The target is a bacterial YgjP-like metallopeptidase domain-containing protein.

Target sequence: MLNAVTKKSIAYWDDADDLRWAVRHWASKINVNLAEIHLRLMTQKWASISTRGRLTLNTELLEVPRHLGEYVIVHELVHLLVPNHGKVFKSFMSAYMPDWEVCDDALKDYVAIAR

Starting nanobody, numbered sequentially along the chain: QVQLVESGGGSVQAGGSLRLSCAASGNTFRIVAFGWFRQAPGKEREGVAALLTRSGITYYADSVKGRFTVSLDNAKNTVYLQMNSLKPEDTALYYCAAGRRIFFGRYLEEEAYDYWGQGTQVTVSA

Predicted complex (target, then binder):
Amino acid sequence: MLNAVTKKSIAYWDDADDLRWAVRHWASKINVNLAEIHLRLMTQKWASISTRGRLTLNTELLEVPRHLGEYVIVHELVHLLVPNHGKVFKSFMSAYMPDWEVCDDALKDYVAIAR
Amino acid sequence: QVQLVESGGGSVQAGGSLRLSCAASGNTFRIVAFGWFRQAPGKEREGVAALLTRSGITYYADSVKGRFTVSLDNAKNTVYLQMNSLKPEDTALYYCAAGRRIFFGRYLEEEAYDYWGQGTQVTVSA
Repeated sequence: MLNAVTKKSIAYWDDADDLRWAVRHWASKINVNLAEIHLRLMTQKWASISTRGRLTLNTELLEVPRHLGEYVIVHELVHLLVPNHGKVFKSFMSAYMPDWEVCDDALKDYVAIAR
Repeated sequence: QVQLVESGGGSVQAGGSLRLSCAASGNTFRIVAFGWFRQAPGKEREGVAALLTRSGITYYADSVKGRFTVSLDNAKNTVYLQMNSLKPEDTALYYCAAGRRIFFGRYLEEEAYDYWGQGTQVTVSA
């Protein structure tokens, strides 16, 4: 079990619209603008975001706990503020999602290693 | 630990139908995907159908599309393979499989699965 996410209750996504709603909620909370939200099967990653705010999410996010999917969303949205994974990026992540490092580790347990 | 037990195999004439069942027990909460595989004598085992447990997305080998349907009954922790319009080349030992990891669409590959049943024989006569 992924205790890092929750200890007794794990919530999942209802459907793709639930994902879209979460994206808009976090974009508002982080105060960034999105041009487009796309959901599609991606064969090697969870998400991508362009500098112009085109967010693409992997439909297989529906298969993981909600909090881990929110971590992916926040991670991509923070890239609109900070393009690299340095100290400033980590500061934003910690401010919006204090447990983000635990989420990152837990999410790795869900994915088969391609290499 | 997850245990998988297949049933429903048998003999049928070409054009007939069979429904395979796979009862899953144990710690099934973490199961991301169920898959059906088959192995004909002298051939490699191949993926036939798969289903993602949360989204309900399904995958099918081209050779069975439109004829086979995979489904899941969450209440019974049982996955089914409905096989219609059976052909002699569908003759094989059919395996149920369950996997705990995301494989990004590659659910007809054996590597996606951690747990395997012992198989149930399907024989289709001309």

All structures and effects described here come from computation, and none has been measured in the laboratory.

With the starting nanobody as the template, the first design makes I102→H in CDR3. The isoleucine rests against target W46, E60, E63, V64 and Y110, and its backbone hydrogen-bonds to those of Y110 and A112. Predicted affinity falls sharply. No reliable binding pose emerges, perhaps because a polar ring fits poorly in this partly hydrophobic site.

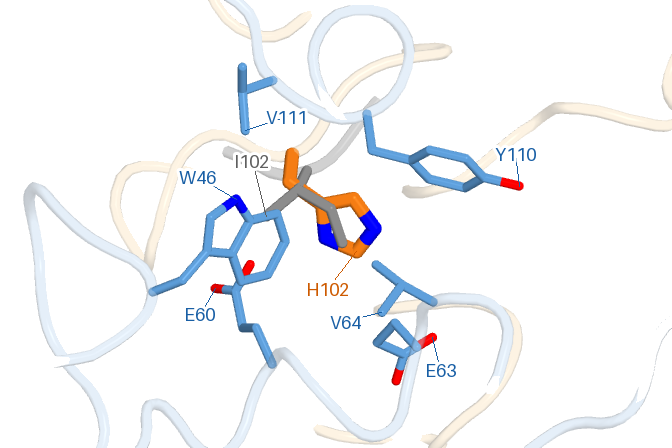
I102→H near target W46, E60 and Y110, with the old side chain gray, the new one orange and target residues blue. Dashes in these pictures mark polar contacts in a single prediction; some don't hold up in repeat predictions, and the text doesn't count them.

The next design combines R54→V + F104→D. R54, in CDR2, contacts target Y12 and E63, while F104, in CDR3, covers target T43 through W46 and V111. The modelled interface deteriorates severely, and the nanobody cannot be placed with confidence. Aspartate may be repelled by target E60, but either mutation could be responsible.

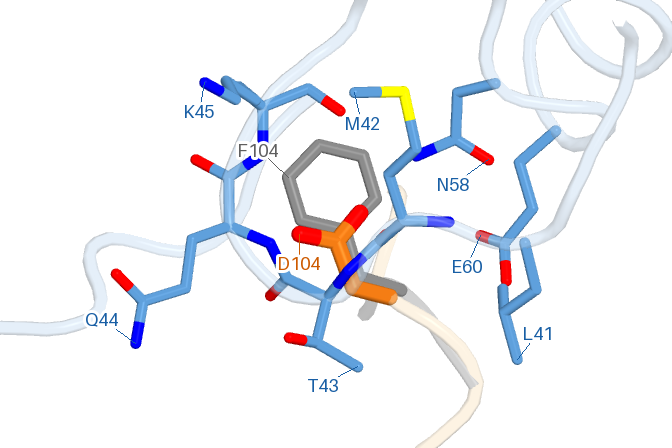
F104→D, overlaid on the template's pose, near target T43, K45 and E60.

F29→A removes a CDR1 ring that only grazes target Y12. Predicted affinity is essentially unchanged, and the template stays. Alanine makes no lasting contact, so the ring probably contributes little.

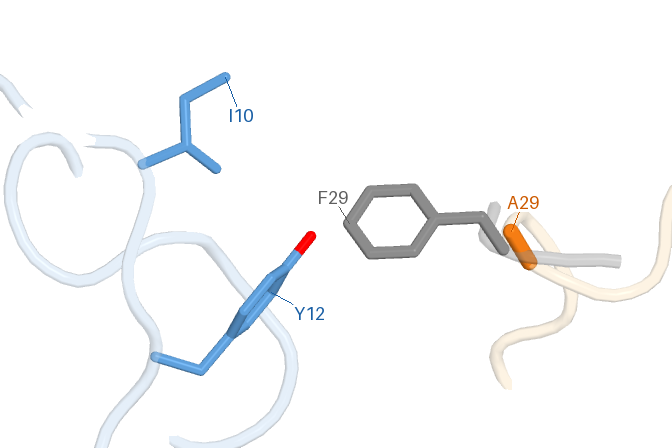
F29→A beside target I10 and Y12.

F104→M replaces the ring covering target T43 through W46 and V111, at a position whose backbone hydrogen-bonds to target E60. The design comes out level in the prediction and is not retained. Methionine keeps the T43 to W46 contacts but loses V111 and the hydrogen bond. A long, flexible, nonpolar side chain can apparently stand in for the ring.

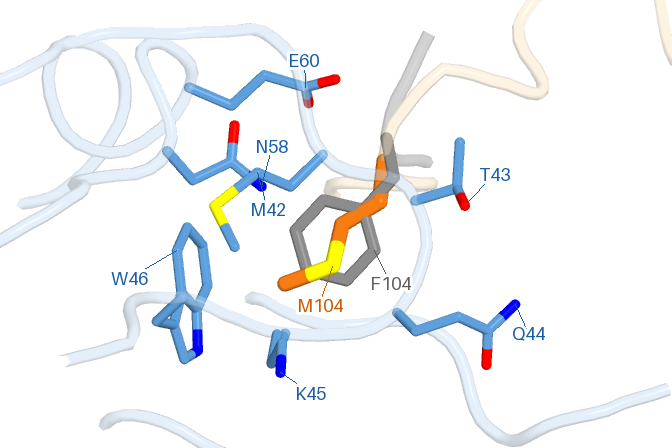
F104→M among target T43, Q44, K45 and W46.

In CDR3, Y107→K changes a tyrosine that both leans on and hydrogen-bonds to target E60. Predicted affinity decreases. Lysine forms a salt bridge with E60, and binder F103 gains target I113 and A114, but binder I102 loses target V64. An exposed charge pair may be worth less than the tyrosine's combination of packing and hydrogen bonding.

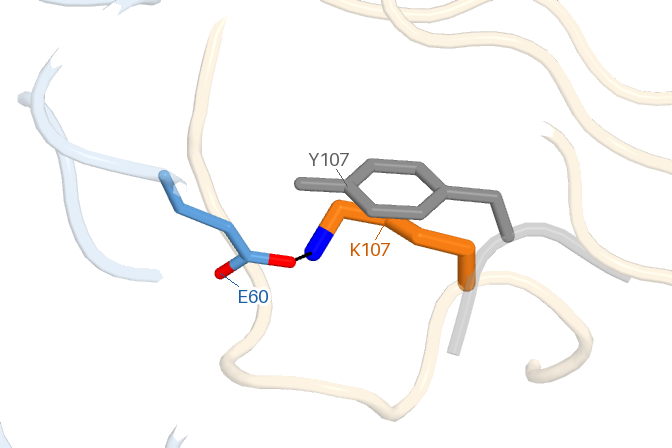
Y107→K next to target E60.

F29→Y adds a hydroxyl to the ring that brushes target Y12. The calculation shows no real preference, so phenylalanine remains. Tyrosine makes only a glancing contact with target K7, again suggesting a peripheral position.

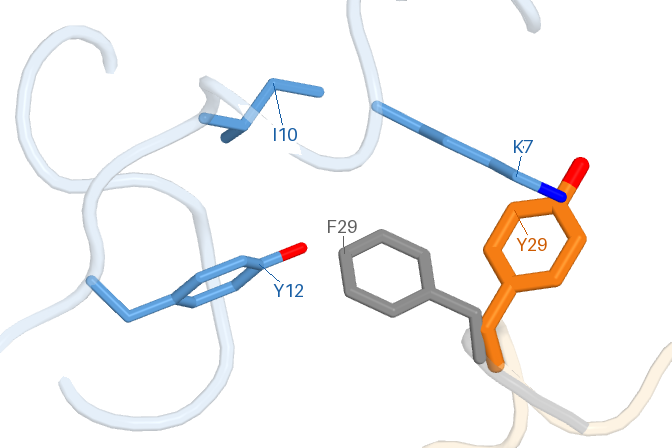
F29→Y near target K7, I10 and Y12.

Y59→F takes the hydroxyl off a CDR2 tyrosine in marginal contact with target E60. The modelled interface improves, and this design becomes the template. The ring now sits against target L41, a hydrophobic partner that plausibly suits it better without the polar group.

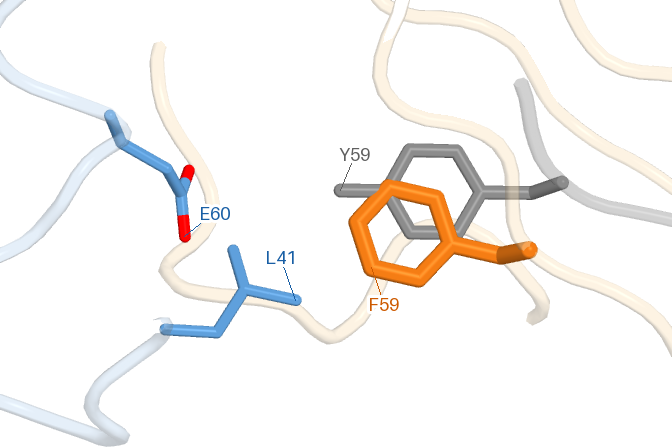
Y59→F with target L41 and E60.

I102→V shortens a side chain that, in this template, touches target W46, E60, E63, V64, Y110 and V111. Predicted affinity rises, and valine is carried forward. It keeps W46, E60 and the backbone hydrogen bonds to Y110 and A112, giving up the other contacts. Taken with the histidine result, this suggests a tight site where a compact nonpolar residue lets the backbones pair comfortably.

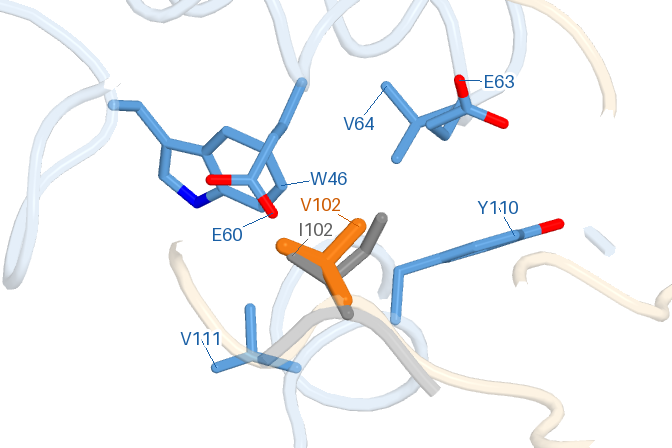
I102→V among target W46, E60, V64 and Y110.

R54→M removes the charge from a residue that lies against target Y12 and E63 and hydrogen-bonds to E63 through its backbone. This design is disfavored by the calculation. Methionine preserves those contacts, while binder R30 trades a hydrogen bond to the backbone of target D109 for one to Y110. The likely cost is losing a positive charge beside acidic E63.

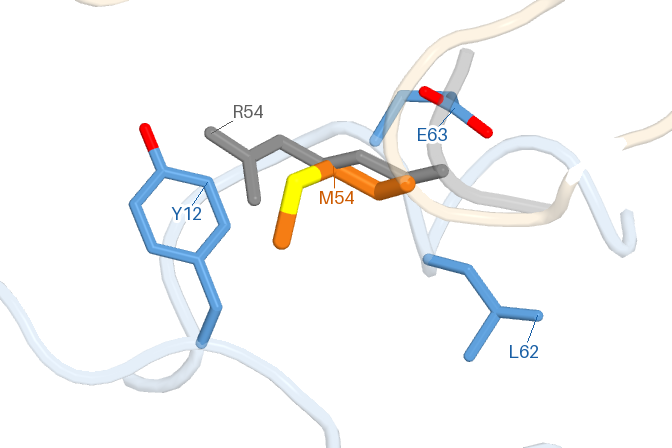
R54→M beside target Y12, L62 and E63.

T53→S trims a methyl group from a CDR2 residue at the fringe of target E63. Predicted affinity holds steady, and threonine is kept. Serine makes the same faint contact, so the methyl seems unimportant.

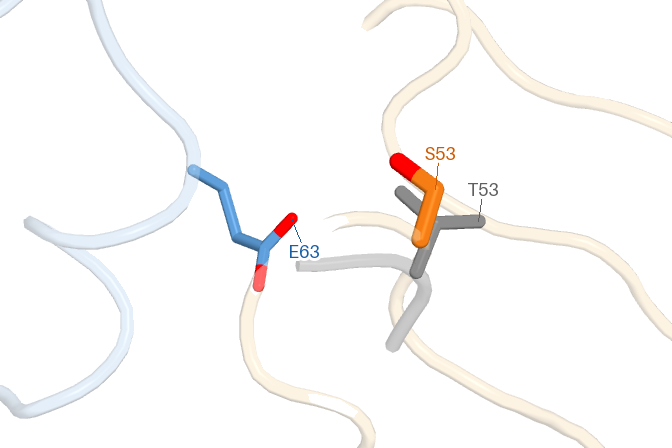
T53→S near target E63.

S55→Y + F103→I alters CDR2 and CDR3 together. S55 touches target L62 and hydrogen-bonds to E63 through both backbone and side chain, while F103 rests on target A112 and A114. The pair comes out far behind in the prediction, which yields no dependable pose. Tyrosine may be too bulky for the serine's place, though the effects of the two mutations cannot be separated.

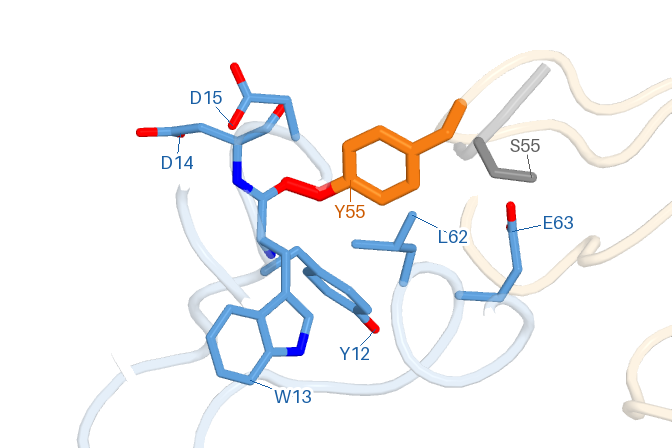
S55→Y near target Y12, L62 and E63.

R106→Y replaces a CDR3 arginine that scarcely reaches target A114. Predicted affinity decreases steeply. Tyrosine settles against target T43, and binder I57 loses its contact with target L41. These small shifts do not explain so large a drop.

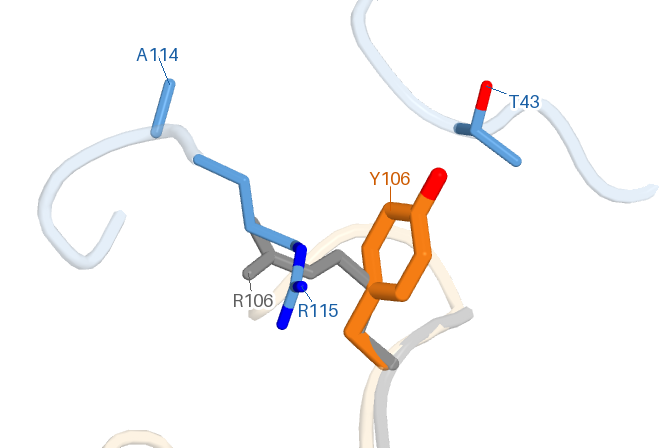
R106→Y with target T43, A114 and R115.

S55→A + E109→P removes the serine hydroxyl that bonds to target E63 and changes a binder CDR3 glutamate with no stable target contact. The design is favored by the calculation and becomes the template. Alanine keeps L62 and the backbone bond to E63, and proline stays clear of the target. Nearby, binder T53 gains a hydrogen bond to E63, R54 reaches target L62 and I57 reaches target T59, while binder L52 loses E63. CDR2 may seat better, or proline may stiffen CDR3, but neither mutation is tested alone.

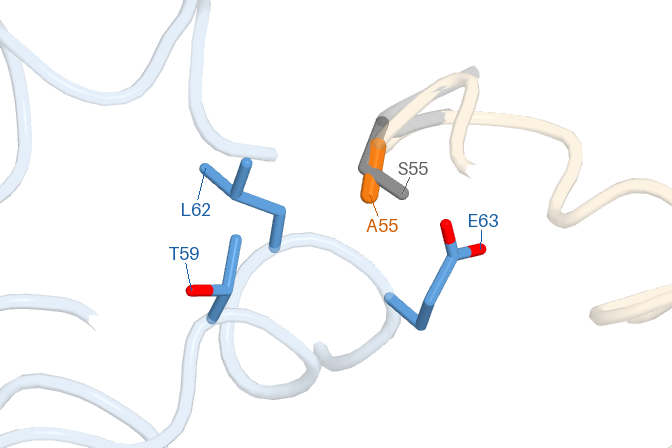
S55→A beside target T59, L62 and E63.

F104→I puts an aliphatic side chain in place of the ring spanning target T43 through W46 and V111. The modelled interface deteriorates drastically, leaving no trustworthy pose. Since methionine is tolerated in an earlier template, hydrophobicity alone seems insufficient. Isoleucine branches close to the backbone and may lack the reach or shape for this surface.

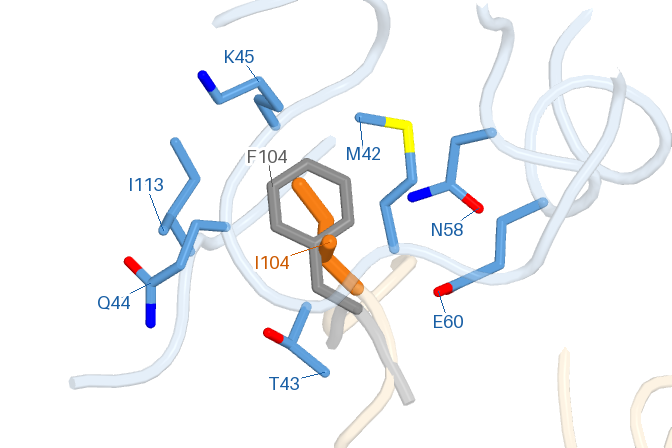
F104→I near target T43, Q44, K45 and E60.

T53→S + F103→R changes the threonine now hydrogen-bonded to target E63 and the ring resting on target A112. Predicted affinity barely moves, and the template stands. Serine retains the hydrogen bond and arginine still lies against A112, suggesting that neither the methyl nor the ring is essential.

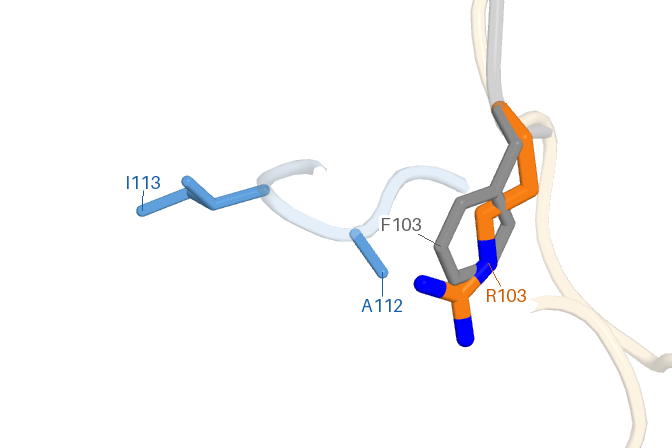
F103→R next to target A112 and I113.

The best design overall carries S55→A + Y59→F + I102→V + E109→P. It comes out far ahead of the starting nanobody in the prediction, and its interface is modelled with confidence.

Final sequence: QVQLVESGGGSVQAGGSLRLSCAASGNTFRIVAFGWFRQAPGKEREGVAALLTRAGITFYADSVKGRFTVSLDNAKNTVYLQMNSLKPEDTALYYCAAGRRVFFGRYLPEEAYDYWGQGTQVTVSA

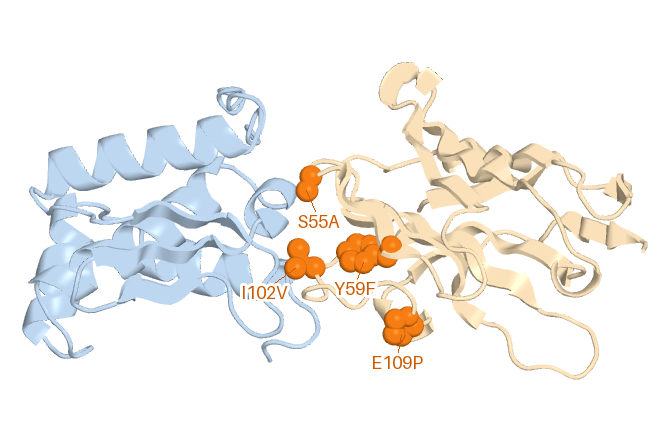
The final complex, with the target pale blue, the nanobody pale orange and the side chains that differ from the start as orange spheres.

The predictions favor a binder that engages target E60 and E63, the T43 to W46 loop and the Y110 to A112 stretch, with much of the hydrogen bonding coming from its own backbone. In CDR3, they favor compact valine at binder position 102, against target W46 and with its backbone paired to Y110. Position 104 suits phenylalanine or methionine, 107 suits tyrosine against target E60, and 106 is best left as arginine. In CDR2, they favor arginine at 54 beside target E63, a small hydroxyl residue at 53 and phenylalanine at 59 against target L41. Alanine at 55 is favored together with proline at 109. Binder position 29 appears permissive, and 103 accepts arginine, at least alongside serine at 53.

On these predictions, the substitutions to avoid are histidine at 102, isoleucine at 104, tyrosine at 106, lysine at 107 and methionine at 54. The pairs R54→V + F104→D and S55→Y + F103→I are also strongly disfavored, although the responsible mutation in each is unknown.